# Pairing with the strand edge of a CheX-like domain

An aspartate on a helix, right beside an exposed β-strand edge, puts a negative charge in a largely nonpolar patch of this target, a chemotaxis phosphatase CheX-like domain-containing protein from Lentisphaerota. All structures and binding effects described here are computed, and none has been tested experimentally.

Target sequence: MKIEYVNPFVEATVHTFKSMCGVEPVRDGKLELKEAGFIGAYDLLGVLGLSGGVRGAILMTMDLEVGKKVVGAFLMEAIPEANADLMDGYGEILNIIAGAAAAKLEGMRINLALPTVVLGKNQQMHAKIGNPWVIIPMKFPEWGKFNIEISMEEA

Starting sequence of the 68-residue minibinder: MTQTVRLFLVPVDDPDEAVFRLRIDITDDDGNRLTIDLDDPVPAENAEGFVVRHDGVEITAPQAEIEN

Predicted starting complex, target first:
Amino acid sequence: MKIEYVNPFVEATVHTFKSMCGVEPVRDGKLELKEAGFIGAYDLLGVLGLSGGVRGAILMTMDLEVGKKVVGAFLMEAIPEANADLMDGYGEILNIIAGAAAAKLEGMRINLALPTVVLGKNQQMHAKIGNPWVIIPMKFPEWGKFNIEISMEEA
Amino acid sequence: MTQTVRLFLVPVDDPDEAVFRLRIDITDDDGNRLTIDLDDPVPAENAEGFVVRHDGVEITAPQAEIEN
Repeated sequence: MKIEYVNPFVEATVHTFKSMCGVEPVRDGKLELKEAGFIGAYDLLGVLGLSGGVRGAILMTMDLEVGKKVVGAFLMEAIPEANADLMDGYGEILNIIAGAAAAKLEGMRINLALPTVVLGKNQQMHAKIGNPWVIIPMKFPEWGKFNIEISMEEA
Repeated sequence: MTQTVRLFLVPVDDPDEAVFRLRIDITDDDGNRLTIDLDDPVPAENAEGFVVRHDGVEITAPQAEIEN
């Protein structure tokens, strides 16, 4: 995956959280290139497939308490416990990020799938993905860490 | 374009317990595939410890594919 594909996703992530949630996330360390393997431990996983002129996916992962805060801001209502609105809002945020990134890469003719969201109830997920990925560590300075993870190649 | 989301309970090789891994498999009409294996084995009755939603619809493992 070319490094030039990463920056549009970072920019889309920052812009989306600023405009839709009123919070500005920042990078939280170096980019990580991972071979197939564990993604880490987290409570929420969002997955959105990329197709058309490319093949791949974008993932977003975070702990439940971080998710409640950011999705609560997105929906403009507190989310005291995990529910369908949390998960659907999480997926919609990921869809908006992916759309904004695709717009910055318009020459690649990226088609977006619909988002899939997984919540581990009272347990964390340790996911293993079969493809190499770029991991972008991020954080909301007052709420906590999250990751954006990308695998994308020209089709 | 249709994207299919499938959930599987993948049996662990030790048959002394009915213990499974949850696998999420996402495929599209162009043959692209993304597989996510959750490493922590769970008893089949604890598969409800995960909630999966796709496009506003809840999917409970082991469950049906959804057309995008």

The binder's fourth strand pairs with the target's backbone around Val117 and Leu119, and its third pairs with the target's His126 and Lys128. Mutations always refer to the binder. Each variant is made from, and compared with, the best design so far, called the working design.

## The fourth strand and its neighbors

With Gln3Ser, Val51Phe and Asp55Glu, the association is predicted to be weaker than in the starting design. Binder Val51 lies against the target's Met87 and Lys121, while binder Gln3 and Asp55 meet the target's Ala113 and Leu114, respectively. The variant has no reliable pose, so the cause is unclear.

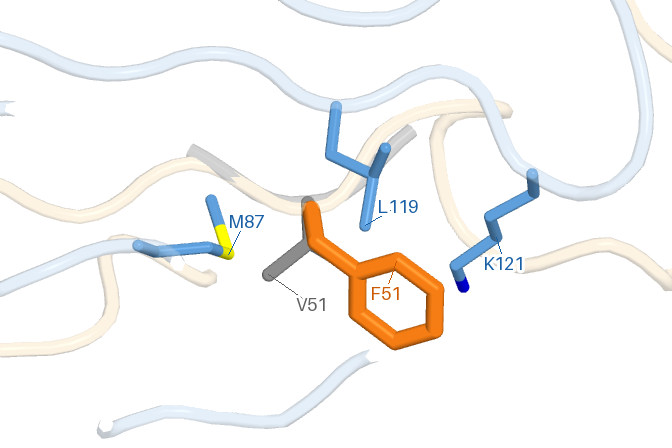
Val51Phe near target Met87, Leu119 and Lys121, with the old side chain gray, the new one orange and target residues blue. Throughout, dashed lines are the polar contacts of just the one model drawn; only those that persist from model to model count as bonds in the text.

The Phe50Met, Arg53Leu and Asn68Asp variant looks like a worse binder in the model, with no dependable placement. Binder Arg53 forms a salt bridge with the target's Asp88, which leucine cannot do. Losing binder Phe50's ring beside the target's Met125 may also count.

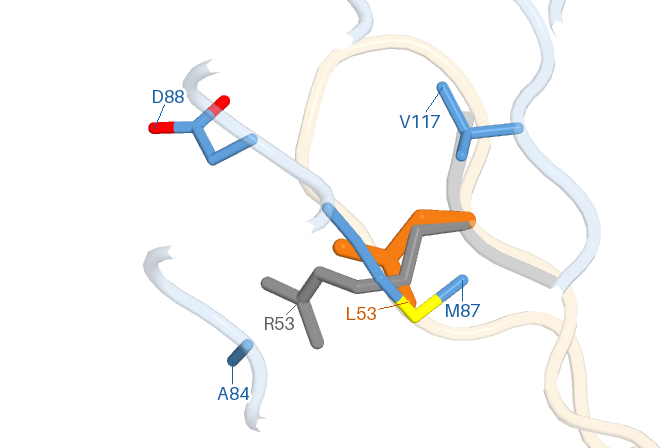
Arg53Leu near target Ala84, Met87, Asp88 and Val117.

After Asp30Glu, Asp40Leu, Val52Tyr and Gly56Ser, predicted binding is poorer and the pose uncertain. Binder Val52 rests on the target's Val118, where tyrosine may be too bulky. Leucine also cannot keep binder Asp40's hydrogen bond to the target's His126.

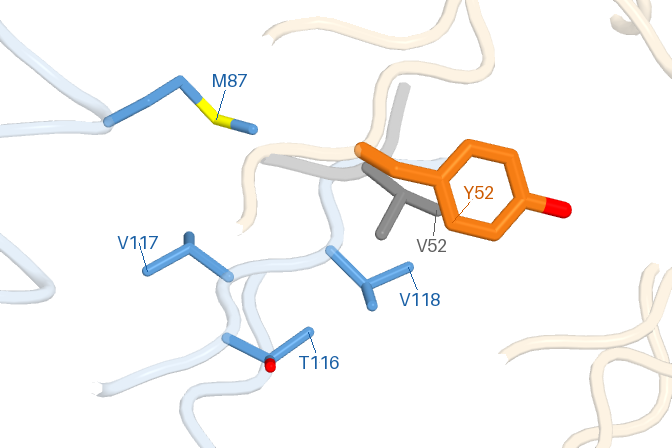
Val52Tyr near target Met87, Thr116, Val117 and Val118.

## Along the third strand

For Asn32Tyr, Asp37Phe, Asp40Asn and Pro41Thr, the forecast is far better binding. Binder Thr41 makes a new backbone pairing with the target's Gln124, plausibly because threonine has the backbone NH that proline lacks. Binder Asn40 hydrogen-bonds to the target's Gln123 instead of His126, and binder Tyr32 covers the target's Arg55, Gly56 and Glu153. Binder Phe37 keeps the backbone bond to the target's Lys128. No mutation can be credited alone, and all four enter the working design.

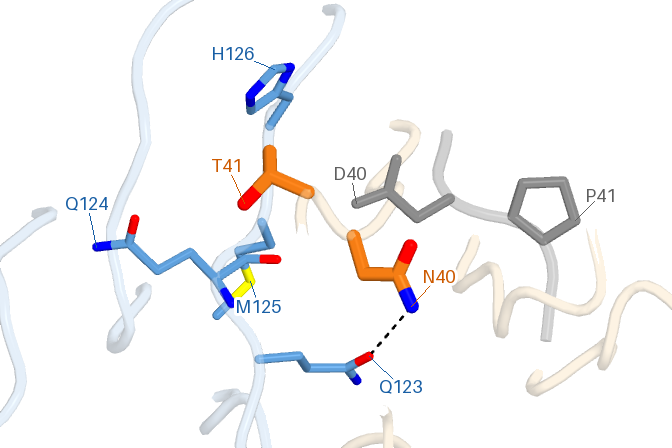
Asp40Asn and Pro41Thr beside target Gln123, Gln124, Met125 and His126.

The Ile24Val, Asp30Glu, Phe37Tyr and Asp55Pro variant is expected to bind far less tightly. It adopts a different pose in which none of these positions holds a steady contact. Proline may disrupt the backbone bond between binder position 55 and the target's Pro115.

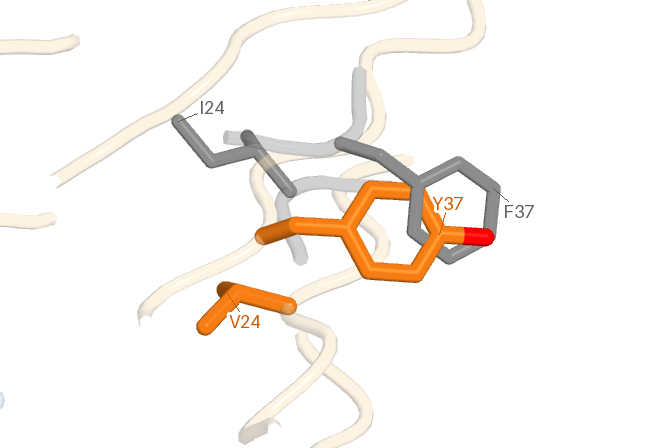
Phe37Tyr and Ile24Val, with the earlier binder laid onto the variant's pose and no target residue near enough to draw.

There is reason to expect that Asp25His, Tyr32Asn and Ile66Arg make binding much weaker. No clear pose emerges. Of these binder residues, only Tyr32 has steady contacts in the working design, so its ring may matter in this arrangement.

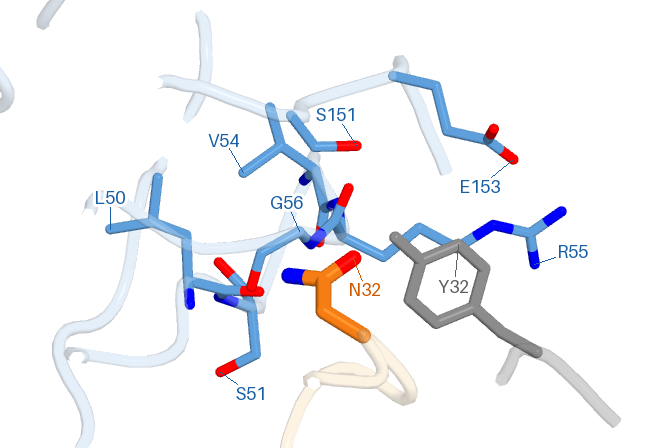
Tyr32Asn laid onto the earlier pose, near target Arg55, Gly56 and Glu153.

## Around the paired strands

With Ile24Gly, Arg33Glu, Leu38Met and His54Arg, the modeled association is far weaker and has no reliable geometry. Binder His54 packs against the target's Leu114 and hydrogen-bonds to its Thr116, a fit that a long arginine may not reproduce. Binder Leu38's nonpolar contacts are also at stake, and glycine could loosen the binder's second strand.

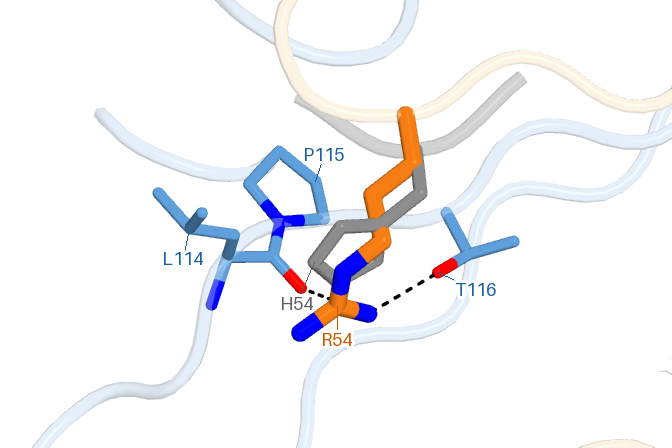
His54Arg near target Leu114, Pro115 and Thr116.

The Asp28Gln, Gly49Trp and Asp55Phe variant looks like a much worse binder in the prediction. Binder Trp49 adds packing on the target's Gln123, and binder Phe55 keeps the aspartate's contacts. However, binder Glu48 leaves the target's Lys121 and Asn122, and binder Phe50 leaves its Val118. The new bulk may unseat these neighbors.

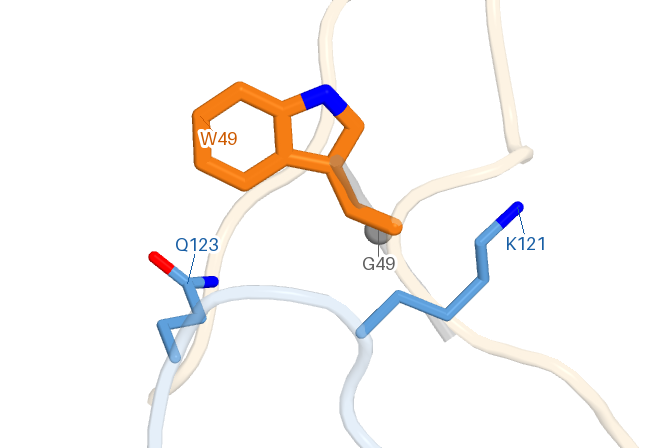
Gly49Trp beside target Lys121 and Gln123.

After Phe50Val, Val51Ala and Gly56Tyr, computed binding is far poorer, and the binder is not placed with confidence. The first two mutations shrink side chains that cover the target's Val118, Met125 and Met87, probably sacrificing nonpolar packing.

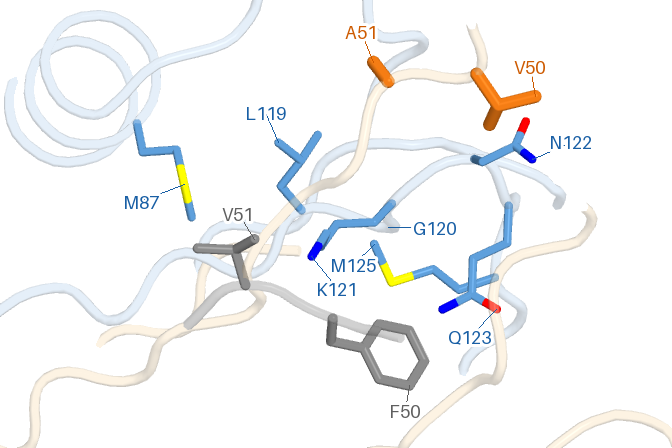
Val51Ala and Phe50Val laid onto the earlier pose, near target Met87, Leu119, Lys121 and Met125.

For Tyr32Asn, Thr41Trp, Phe50Gln and Gly56Val, the forecast is much worse binding, again without a trustworthy pose. Two contacting rings give way to polar amides, and a large tryptophan lands at the pairing with the target's Gln124. Any of these could contribute.

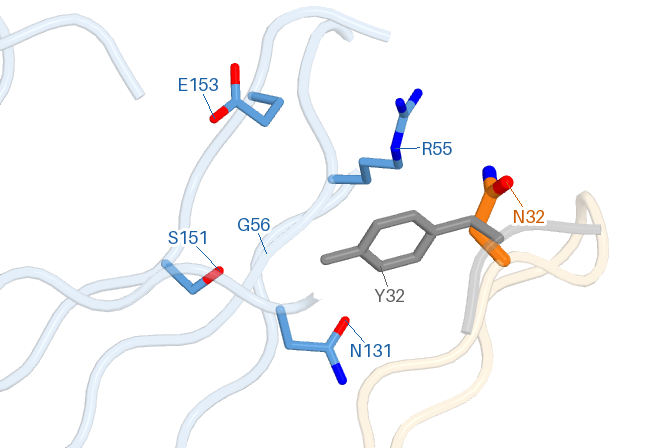
Tyr32Asn near target Arg55, Gly56, Asn131 and Glu153.

The Ile24Met, Arg33Leu, Phe37Tyr and Arg53Met variant is expected to bind less tightly. Binder Met24 gains packing on the target's Val47 and Thr116, and binder Tyr37 on its Lys128. Binder Met53 retains arginine's packing and backbone bond but loses the salt bridge to the target's Asp88, suggesting that the charge itself matters.

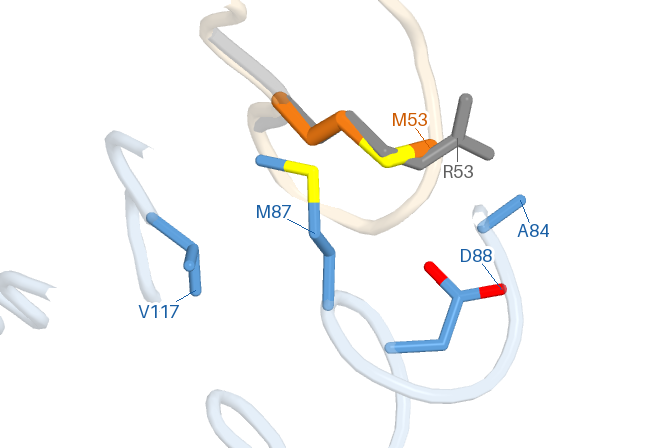
Arg53Met near target Ala84, Met87, Asp88 and Val117.

## The target's Leu50 to Gly56 stretch and its helix face

There is reason to expect that Tyr32Asp, Leu34Asn and Asn40Gln make binding far stronger. The pose shifts. Binder Leu34 had packed on the target's Gly56 and Asn131, whereas Asn34 hydrogen-bonds to the backbone of its Leu50 and Gly56, a task well suited to a short amide. Binder Gln40 reaches the target's Tyr42 with a hydrogen bond and lies on its Met125. Binder Asp32 only grazes the target, so the ring appears dispensable in this arrangement. This variant becomes the working design.

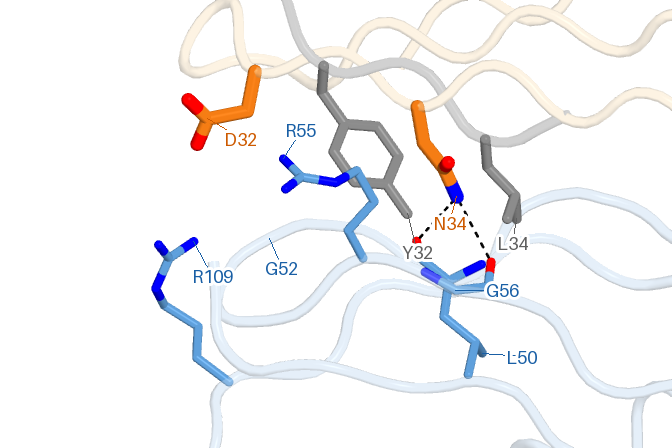
Leu34Asn and Tyr32Asp near target Leu50, Gly52, Arg55 and Gly56, with the earlier binder laid onto the variant's pose.

With Asp32Asn, Asn34Leu and Val51Arg, the association is predicted to be far weaker. The pose shifts again, and binder Leu34 rests on the target's Trp133, giving up asparagine's hydrogen bonds. New contacts from binder Asn32 to the target's Arg55, and from binder Arg51 to its Leu119, apparently do not compensate.

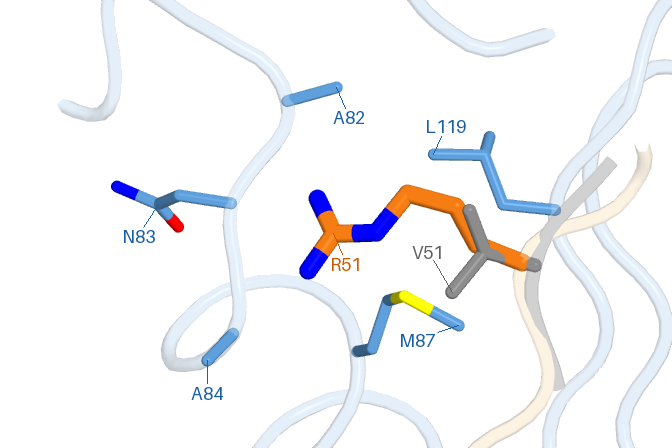
Val51Arg near target Ala84, Met87 and Leu119.

The Val5Leu, Val42Thr, Arg53Leu and His54Gln variant looks like a far worse binder in the model and has no settled pose. It removes the charge facing the target's Asp88 and the histidine bonded to its Pro115 and Thr116. It also makes the contact with the target's Gly120 and Gln123 more polar.

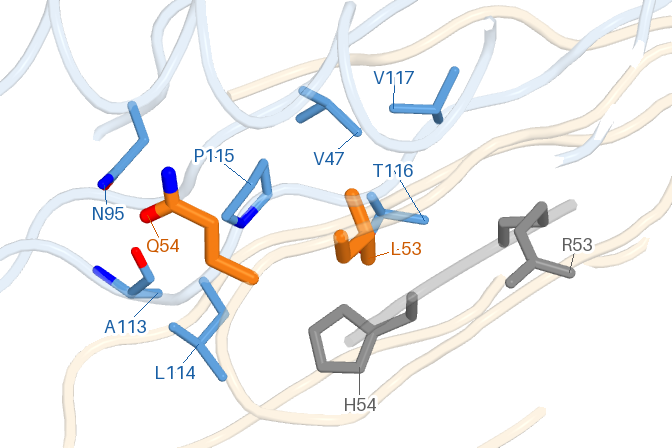
Arg53Leu and His54Gln laid onto the earlier pose, near target Leu114, Pro115, Thr116 and Val117.

After Thr4Ile, Asp32Asn and Val51Arg, predicted binding is better. Binder Arg51 keeps valine's contacts and adds packing on the target's Leu119, presumably through its long aliphatic stem. Binder Asn32 settles on the target's Gly52, and binder Asp28 gains a hydrogen bond to its Asn111. Asp32Asn and Val51Arg fared badly when combined with Asn34Leu, which points to the value of binder Asn34. Binder Ile4 has no steady contact, although an indirect contribution remains possible. All three mutations join the working design.

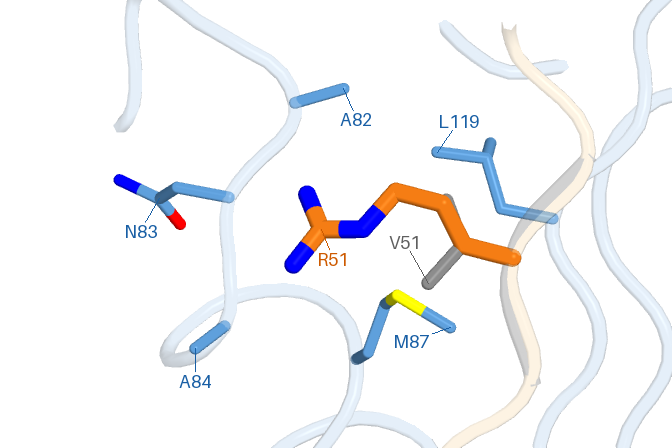
Val51Arg beside target Ala82, Asn83, Ala84, Met87 and Leu119.

For Val5Leu, Pro43Leu, Val52Trp and Arg53Ser, the forecast is far worse binding, with no reliable pose. Serine cannot form the salt bridge with the target's Asp88, and tryptophan may crowd its Val118. Binder Pro43's contact with the target's Asn122 is also put at risk.

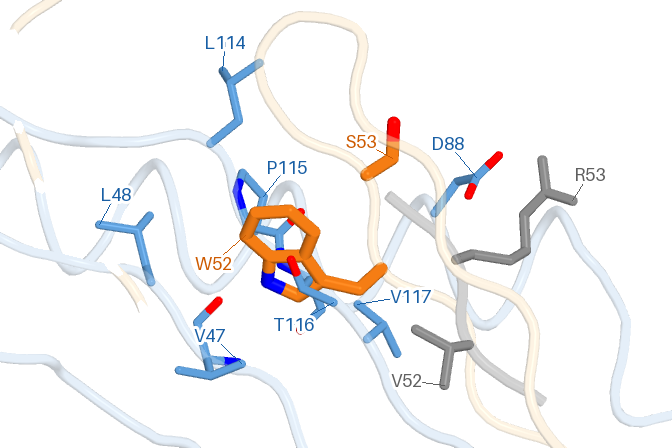
Arg53Ser and Val52Trp laid onto the earlier pose, near target Asp88, Pro115, Thr116 and Val117.

## The complex as a whole

The best design overall is the working design completed by Thr4Ile, Asp32Asn and Val51Arg. It is predicted to bind far better than the start, with a confidently modeled interface. Its net changes are Thr4Ile, Leu34Asn, Asp37Phe, Asp40Gln, Pro41Thr and Val51Arg, since position 32 has returned to asparagine.

Final sequence: MTQIVRLFLVPVDDPDEAVFRLRIDITDDDGNRNTIFLDQTVPAENAEGFRVRHDGVEITAPQAEIEN

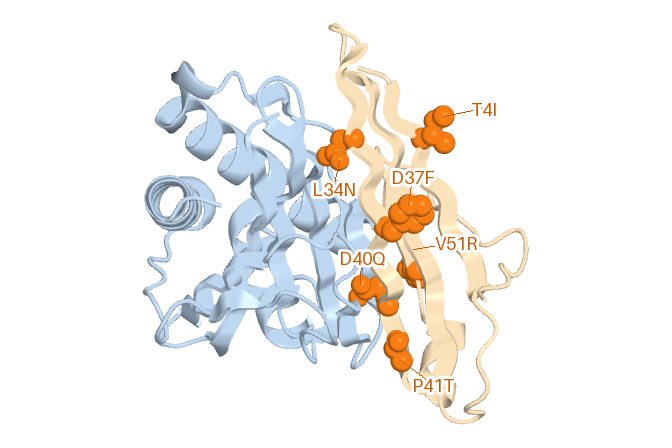
The final complex, with the target pale blue, the binder pale orange and side chains that differ from the start as orange spheres.

## What this target asks of a binder

The predictions favor two backbone pairings: binder positions 51 and 53 with the target's Leu119 and Val117, and binder positions 39 and 41 with its His126 and Gln124. Position 41 is best served by a residue with a free backbone NH, such as threonine.

On and beside the binder's fourth strand, they favor phenylalanine at 50 and a compact valine at 52 over the target's Val118. Arginine at 51 can lie along the target's Met87 and Leu119, arginine at 53 pairs with its Asp88, and histidine at 54 bonds to its Pro115 and Thr116. On the third strand, they favor asparagine at 34 for the backbone of the target's Leu50 and Gly56, leucine at 38 for its Val47 and Met125, and glutamine at 40 for its Tyr42 and Gln123.

The predictions argue against a neutral residue at binder position 53, large rings at 49 or 52, replacing Phe50 or His54, and proline at 55. Because every variant combines several mutations, these preferences remain inferences.